The starting design is a 65-residue minibinder that rests two helices against a DUF1572 domain-containing protein from Bacteroidota.

Target sequence: MTLQEIYIQSVLSRFRGYKDLADKAIAQLTPEEMIVEPAPGANSVAVIVHHMVGNMLSRFTDFGTSDGEKEWRNRDSEFLTVTVWEEAAERIRWEDAWSVLFSNLEKLKPGDLEKKVTIRHEPHTAIDAINRQLAHYAYHVGQIVFLAKIIRKEQWSYLSIPPDASAAFNQTMEEKFRKPE

Starting design: SLTEAEQIKRAKRLTRTAKKYIKKNPKYKDEAREFLKAVYKKDRKALGGQVASFEEFEKIYDELK

This is the structural model for those sequences.
């Protein structure tokens, strides 16, 4: 595989991992917990989801052939207070946004990575535009996981290695991947 | 706002996503169909009534899969 092909597969793998983390955190929350504002003026998990959906559709619809900030995007509406979490509608919009991201990245050819794209007219390489979004969604998924953990308190199920289980987990990874066949 | 072509593309994509979601989560079938009806109602208004019903739009989407 070329370096460009390795990069595309790596980015796809990272986005899938962050979606999986967000999905697992959201799955632990009730509709009522999704809309909890953790402090005055702070975003609920629902608002973070709305922002990610709007951002993702804007950046990845027709990636490489249109500006990353679409004229139809209403960014300010993404931060309006969410008073009801309608599970099916919200999950369908979430899955739809991610499907746009994945379908547009899966279509990339190695030669596309060096091409110019713009976000609010600002020039980026396609690589930098993708890296920008990888960092941005890692940031928001971190917010979702942290808020969900605070909201769930003692009922939280850890999505990664628990704080006191690192050595045991490292041992299982060594057994899983270093065993000869 | 979305153009007519963009609205149709979005509605087809949402329909496909909703069908996958219902398959995994059959208890949400009625809620997901109500969401799709709301999407199609908005698109029909924007298209000047060119798509007469939800059932007509769903059929057109299935033919373009």
């Amino acid at each position: 595989m070329t370096l460009q092909e390795i990069y595309i597969q790596s980015v796809l793998s990272r986005f899938r991992g962050y979606k999986d983390l967000a999905d697992k955190a959201i799955a632990q929350l009730t509709p009522e917990e999704m809309i909890v504002e953790p402090a005055p003026g702070a975003n609920s998990v629902a608002v973070i989801v709305h922002h990610m959906v709007g951002n993702m559709l804007s950046r990845f619809t027709d990636f490489g052939t249109s500006d990353g900030e679409k004229e139809w995007r209403n960014r300010d509406s993404e931060f309006l207070t969410v008073t009801v979490w309608e599970e099916a509608a919200e999950r369908i919009r979430w899955e739809d946004a991610w499907s746009v991201l994945f379908s547009n990245l899966e279509k990339l050819k190695p030669g596309d990575l060096e091409k110019k794209v713009t976000i609010r007219h600002e020039p980026h390489t396609a690589i930098d535009a993708i890296n920008r979004q990888l960092a941005h969604y890692a940031y928001h998924v971190g917010q979702i996981v942290f808020l969900a953990k605070i909201i769930r308190k003692e009922q939280w199920s850890y999505l990664s290695i628990p704080p006191d289980a690192s050595a045991a987990f490292n041992q299982t990874m060594e057994e899983k991947f270093r065993k000869p066949e | 706002s979305l153009t007519e072509a963009e609205q149709i593309k979005r509605a087809k994509r949402l329909t496909r996503t909703a069908k996958k979601y219902i398959k995994k989560n059959p208890k949400y079938k009625d809620e997901a169909r109500e969401f799709l009806k709301a999407v199609y109602k908005k698109d029909r208004k924007a298209l000047g009534g060119q798509v007469a019903s939800f059932e007509e739009f769903e059929k057109i989407y299935d033919e373009l899969k």

Binder Thr17, Ala18, Tyr21 and Phe35 gather around target Ile92, and binder Tyr28 and Glu31 meet target Ala88. Binder Arg13 and Lys9 form salt bridges with target Asp96 and Asp62, respectively, while binder Leu2 touches target Trp72. Every structure and binding outcome here is a computational prediction, not a measurement. Each mutant is compared with the parent sequence, the best design up to that point.

The mutant Arg10Met, Ala46Gly, Ala52Val is favored by the calculation and becomes the parent sequence. None of these binder positions holds a steady target contact before or after, so the contacts do not explain the gain.

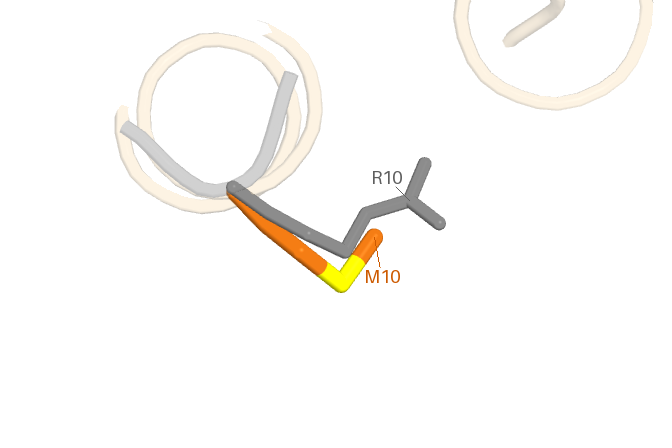
Arg10Met, with no target residue near enough to draw; close-ups show old side chains in gray, new ones in orange and target residues in blue. These views use one predicted model apiece and draw its polar contacts as dashes; the text follows the consensus of the predictions, so the two can differ.

Arg13Lys with Tyr28Phe and Ala32Met is strongly disfavored. No reliable binding arrangement emerges. In the parent, helix 1's Arg13 pairs with target Asp96, and loop residue Tyr28 lies against target Glu87 and Ala88. Lysine may pair less well, or methionine may crowd a position that only grazed the target.

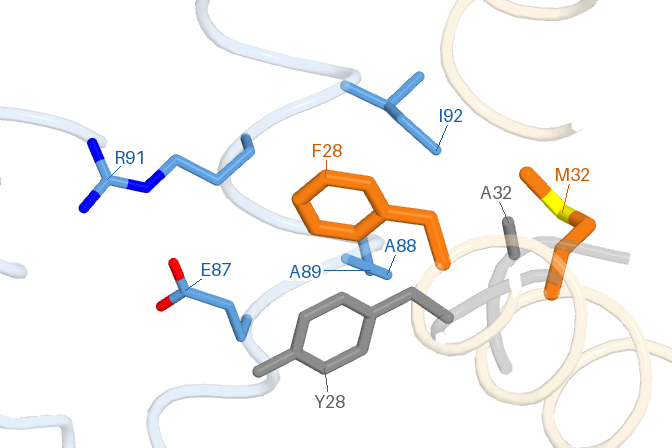
Tyr28Phe and Ala32Met, laid onto the parent's pose near target Glu87, Ala88 and Ile92.

The calculation disfavors Leu2Tyr with Thr17Lys. Tyr2 still touches target Trp72, but Lys17 in helix 1 keeps only target Asp96, losing threonine's contacts with target Ile92 and Glu95. Compact packing may matter more here than a complementary charge.

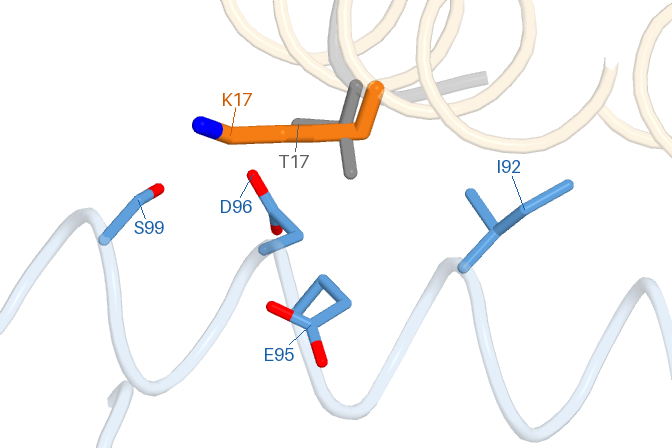
Thr17Lys near target Ile92, Glu95 and Asp96.

Tyr21Phe with Lys42Leu is favored, and both substitutions enter the parent sequence. Phe21 covers the same target residues as tyrosine, Ala88, Arg91 and Ile92, while position 42 in helix 2 has no steady contact either way. Shedding a hydroxyl may suit this largely nonpolar patch, but neither substitution is isolated.

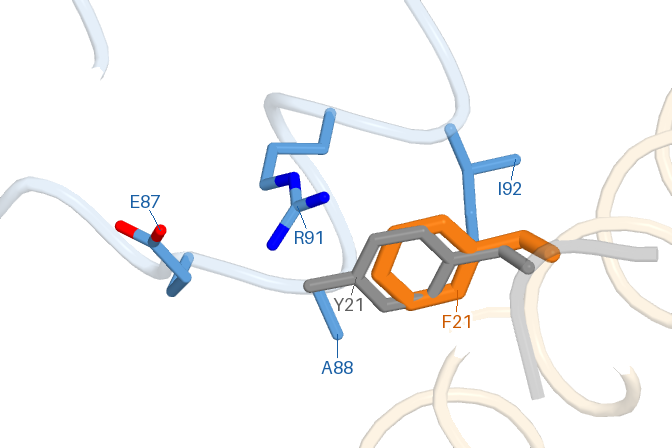
Tyr21Phe near target Ala88, Arg91 and Ile92.

Ala18Pro with Glu31Gln is heavily disfavored. The complex cannot be modelled with confidence. Ala18 sat against target Ile92, and Glu31 hydrogen-bonded to the backbone of target Glu87 and Ala88. Proline, lacking a backbone NH, plausibly distorts helix 1 at the interface.

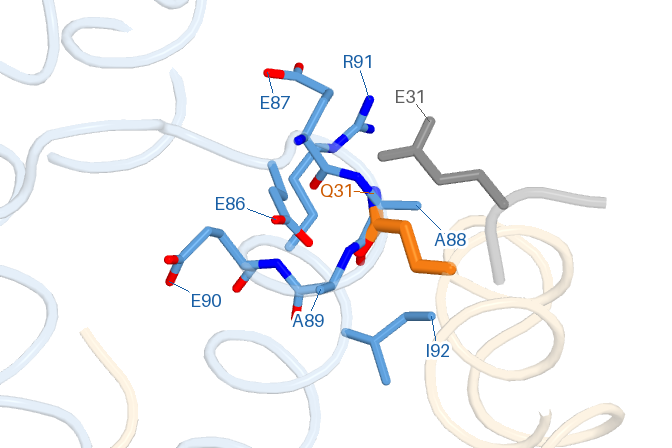
Glu31Gln, laid onto the parent's pose near target Glu87 and Ala88.

The calculation strongly disfavors Leu14Lys with Phe21Glu. Again the binder finds no dependable placement. Leu14 lay against target Asp96 and Phe21 against the patch around target Ile92. Putting charges at both of these helix 1 positions probably removes needed hydrophobic packing.

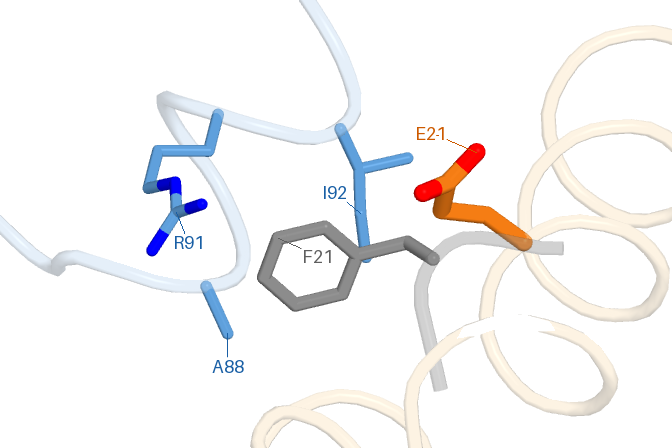
Phe21Glu, laid onto the parent's pose near target Ala88, Arg91 and Ile92.

Phe21Tyr with Phe35Glu is sharply disfavored. Tyr21 retains the ring's contacts, but Glu35 in helix 2 trades target Ala89, Ile92 and Arg93 for Ala88 alone, and the binder shifts. Since earlier parents carried Tyr21, a carboxylate on this nonpolar surface is the likelier problem.

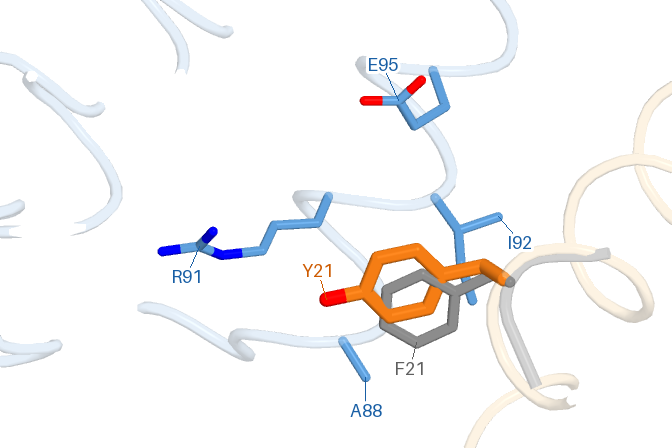
Phe21Tyr near target Ala88, Arg91 and Ile92.

Glu31Asn with Phe35Leu is favored by the calculation and gives the new parent sequence. Asn31 gives up the hydrogen bonding to the target backbone, while Leu35 fits against target Ala88, Ala89 and Ile92. The binder shifts, bringing its Val39 onto target Ala89 and Ile92 and its Met10 onto target Trp72. Val39 gained those contacts with Glu35 too, so keeping position 35 hydrophobic appears to matter.

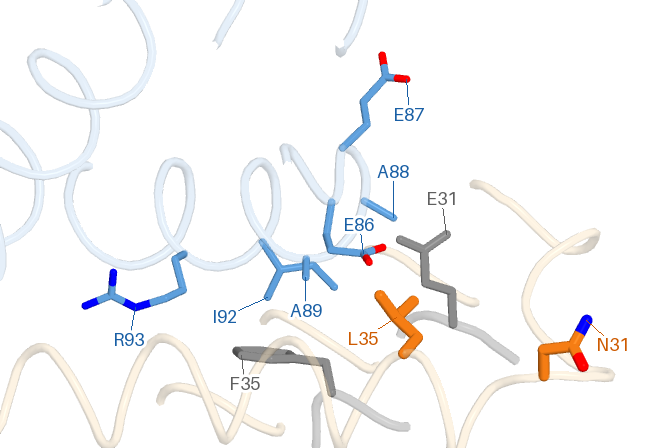
Phe35Leu and Glu31Asn near target Ala88, Ala89 and Ile92.

Gly46Phe with Gly48Lys leaves the prediction essentially unchanged, and the parent stays. Phe46 in helix 2 keeps glycine's backbone hydrogen bond to target Asn74 and adds packing on target His50, Ser77, Glu78 and Arg93. Lys48 bonds to the backbone of target Glu71 and Arg73. The extra contacts bring no net benefit, perhaps because binder Lys45 loses its backbone bond to target Ser77.

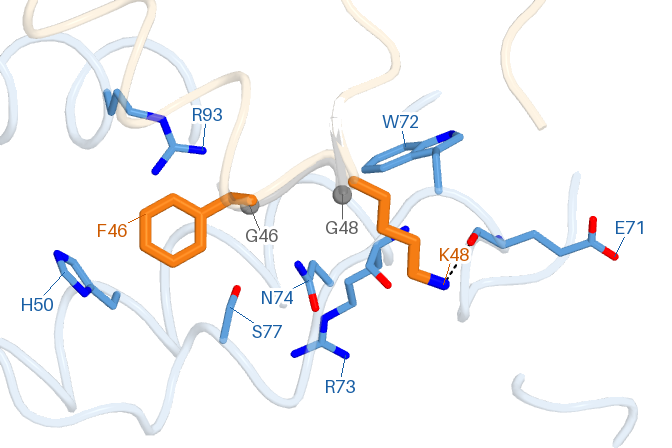
Gly46Phe and Gly48Lys near target His50, Trp72, Asn74 and Arg93.

The calculation heavily disfavors Lys45Glu with Gln50Ile. Glu45 keeps the backbone bond to target Ser77 but loses the packing there and the bond to target Asn74. Loop residue 50 still touches target Trp72. Reversing a charge near an acid-rich target loop may contribute.

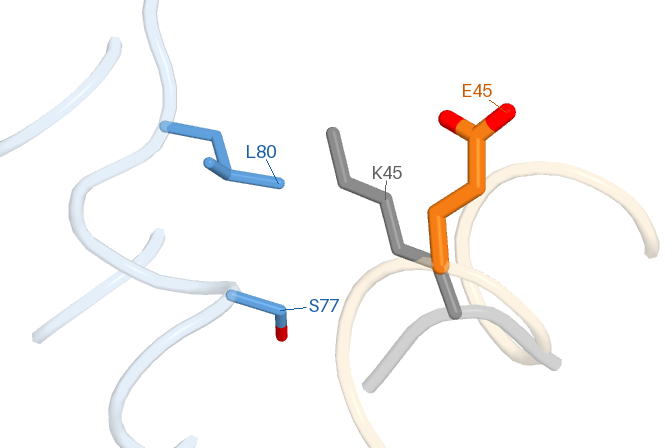
Lys45Glu near target Ser77 and Leu80.

Thr17Val with Leu47Glu is strongly disfavored. Valine preserves threonine's packing but cannot make the hydrogen bond to target Asp96 seen in this parent. Glu47 only brushes target Trp72, which leucine rested on, and binder Lys45 loses its hold on target Asn74 and Ser77. Either substitution could be responsible.

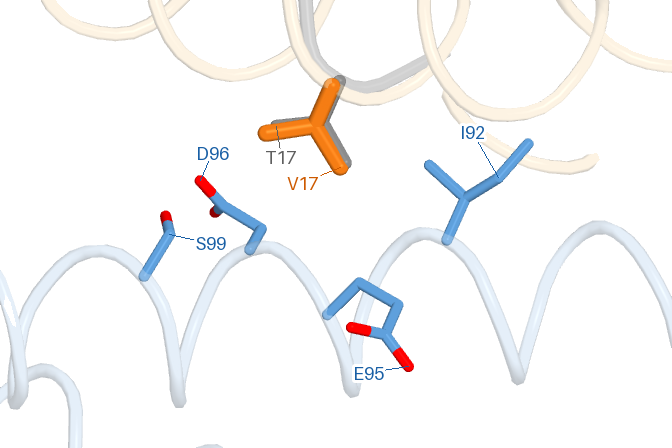
Thr17Val near target Ile92, Glu95 and Asp96.

Leu42Arg with Leu47Met is neither favored nor disfavored, and is not carried forward. In this parent, Leu42 reaches target Ala89, Glu90 and Arg93; arginine instead meets target His50 and Arg93. A new salt bridge from binder Asp43 to target Arg93 may offset the like charges. Met47 preserves the hydrophobic contact with target Trp72.

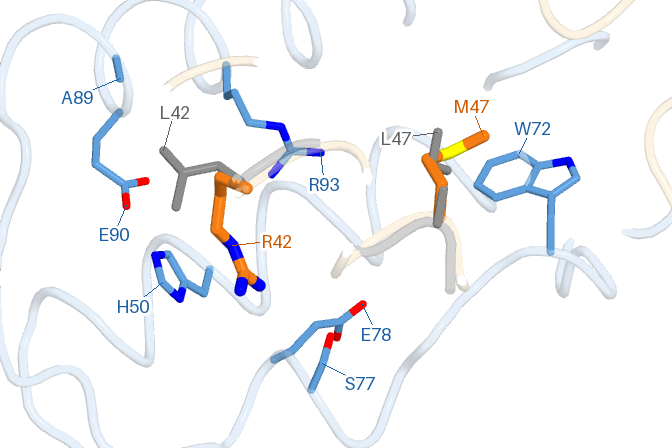
Leu42Arg and Leu47Met near target His50, Trp72 and Arg93.

Thr17Asn with Val39Ser is disfavored by a wide margin. Asn17 hydrogen-bonds to target Asp96 and Ser99 but leaves target Ile92 and Glu95, and Ser39 hardly reaches target Ala89 and Ile92. Polar bonds apparently do not repay the packing that both helices lose.

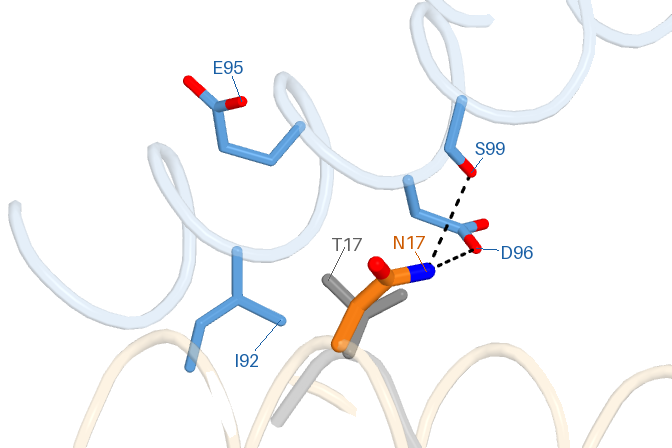
Thr17Asn near target Ile92, Asp96 and Ser99.

The calculation is indifferent to Leu14Val with Gly46Ile, so the parent stands. Val14 touches target Arg93 in place of Asp96. Ile46 also meets target Arg93 and retains the bond to target Asn74, which needs only backbone atoms.

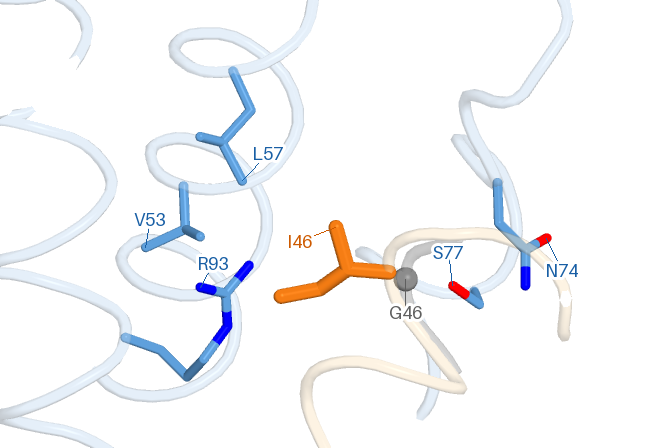
Gly46Ile near target Asn74, Ser77 and Arg93.

Phe21Leu with Gln50Glu is strongly disfavored. Leu21 holds target Arg91 and Ile92 but misses Ala88, and Glu50 no longer rests steadily on target Trp72. Both nonpolar patches lose coverage, which may explain the drop.

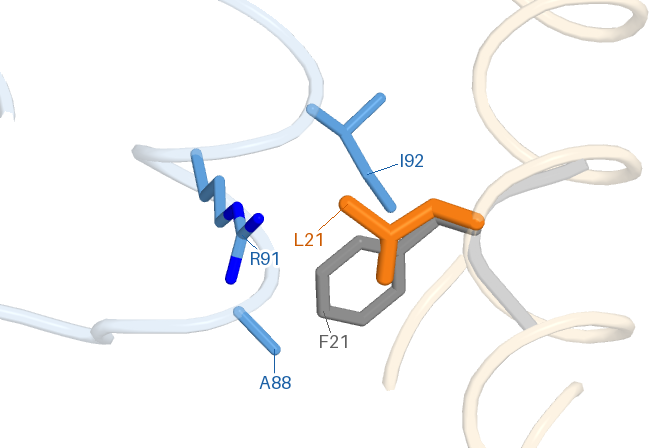
Phe21Leu near target Ala88, Arg91 and Ile92.

Ser1Tyr with Val39Phe and Leu47Asp is heavily disfavored. Position 1 stays peripheral, and Phe39 adds target Arg93 to valine's contacts. Asp47 leaves target Trp72 to touch target Leu57 and form a salt bridge with Arg93, while binder Gln50 also loses the tryptophan. As with Glu47, an acid seems a poor replacement for leucine, though the bulk of Phe39 could contribute.

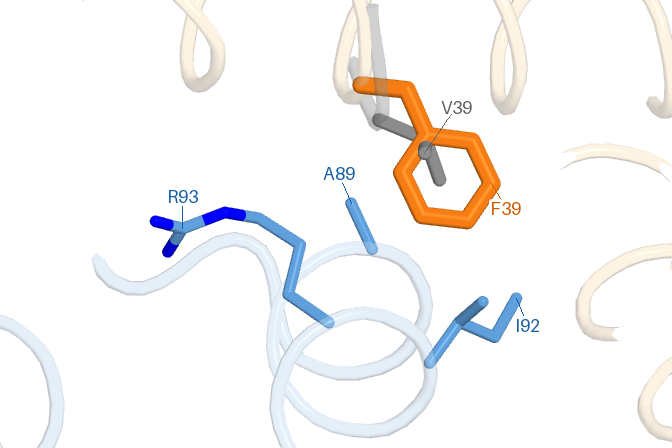
Val39Phe near target Ala89, Ile92 and Arg93.

The calculation strongly disfavors Phe21Leu with Leu42Val. Leu21 again misses target Ala88, and the shorter Val42 loses target Glu90. Binder Met10 also comes off target Trp72, and Leu35 off target Ala89. Two poor results with Leu21 suggest that an aromatic ring spans this patch better.

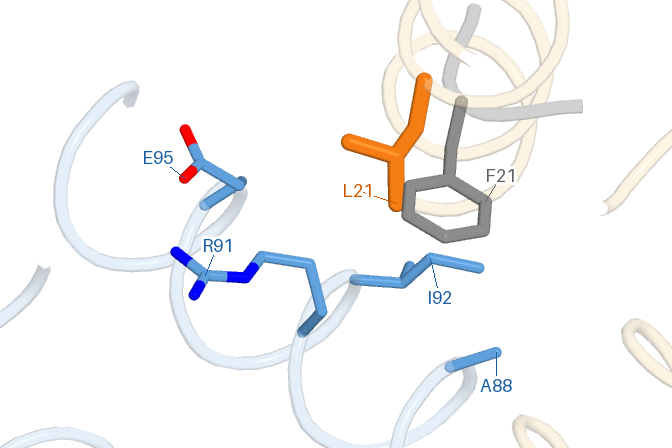
Phe21Leu near target Ala88, Arg91 and Ile92.

The best design overall carries Arg10Met, Tyr21Phe, Glu31Asn, Phe35Leu, Lys42Leu, Ala46Gly and Ala52Val. The calculation strongly favors it over the starting design and models its interface confidently.

Final design: SLTEAEQIKMAKRLTRTAKKFIKKNPKYKDNARELLKAVYKLDRKGLGGQVVSFEEFEKIYDELK

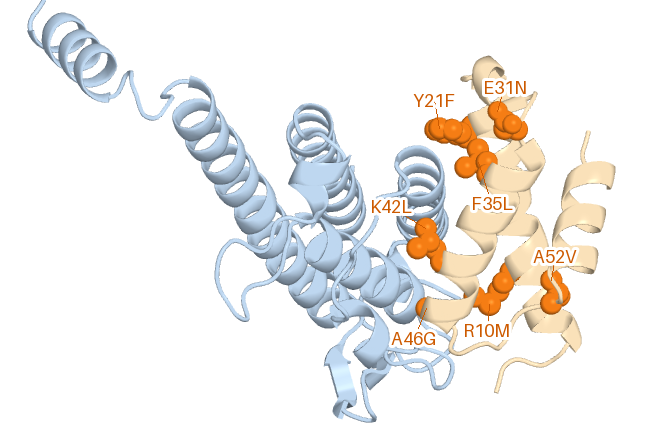
The final complex, with the target pale blue, the binder pale orange and side chains that differ from the start as orange spheres.

The predictions favor a binder that covers target Ala88, Ala89 and Ile92 with hydrophobic side chains: an aromatic ring at 21, leucine at 35, valine at 39 and a small alanine at 18. Binder Thr17 offers both packing and a hydrogen bond to target Asp96, alongside the salt bridge from binder Arg13. At the second patch, the predictions favor leucine or methionine at binder position 47 against target Trp72, supported by binder Leu2, Met10 and Gln50, with the backbone of binder Lys45 and Gly46 bonded to target Asn74. Binder positions 42 and 46 appear more tolerant.

Every mutant combines substitutions, so individual preferences remain inferences. The predictions argue against acids at binder positions 21, 35, 45, 47 and 50, proline within helix 1, and trading nonpolar packing for extra hydrogen bonds or salt bridges.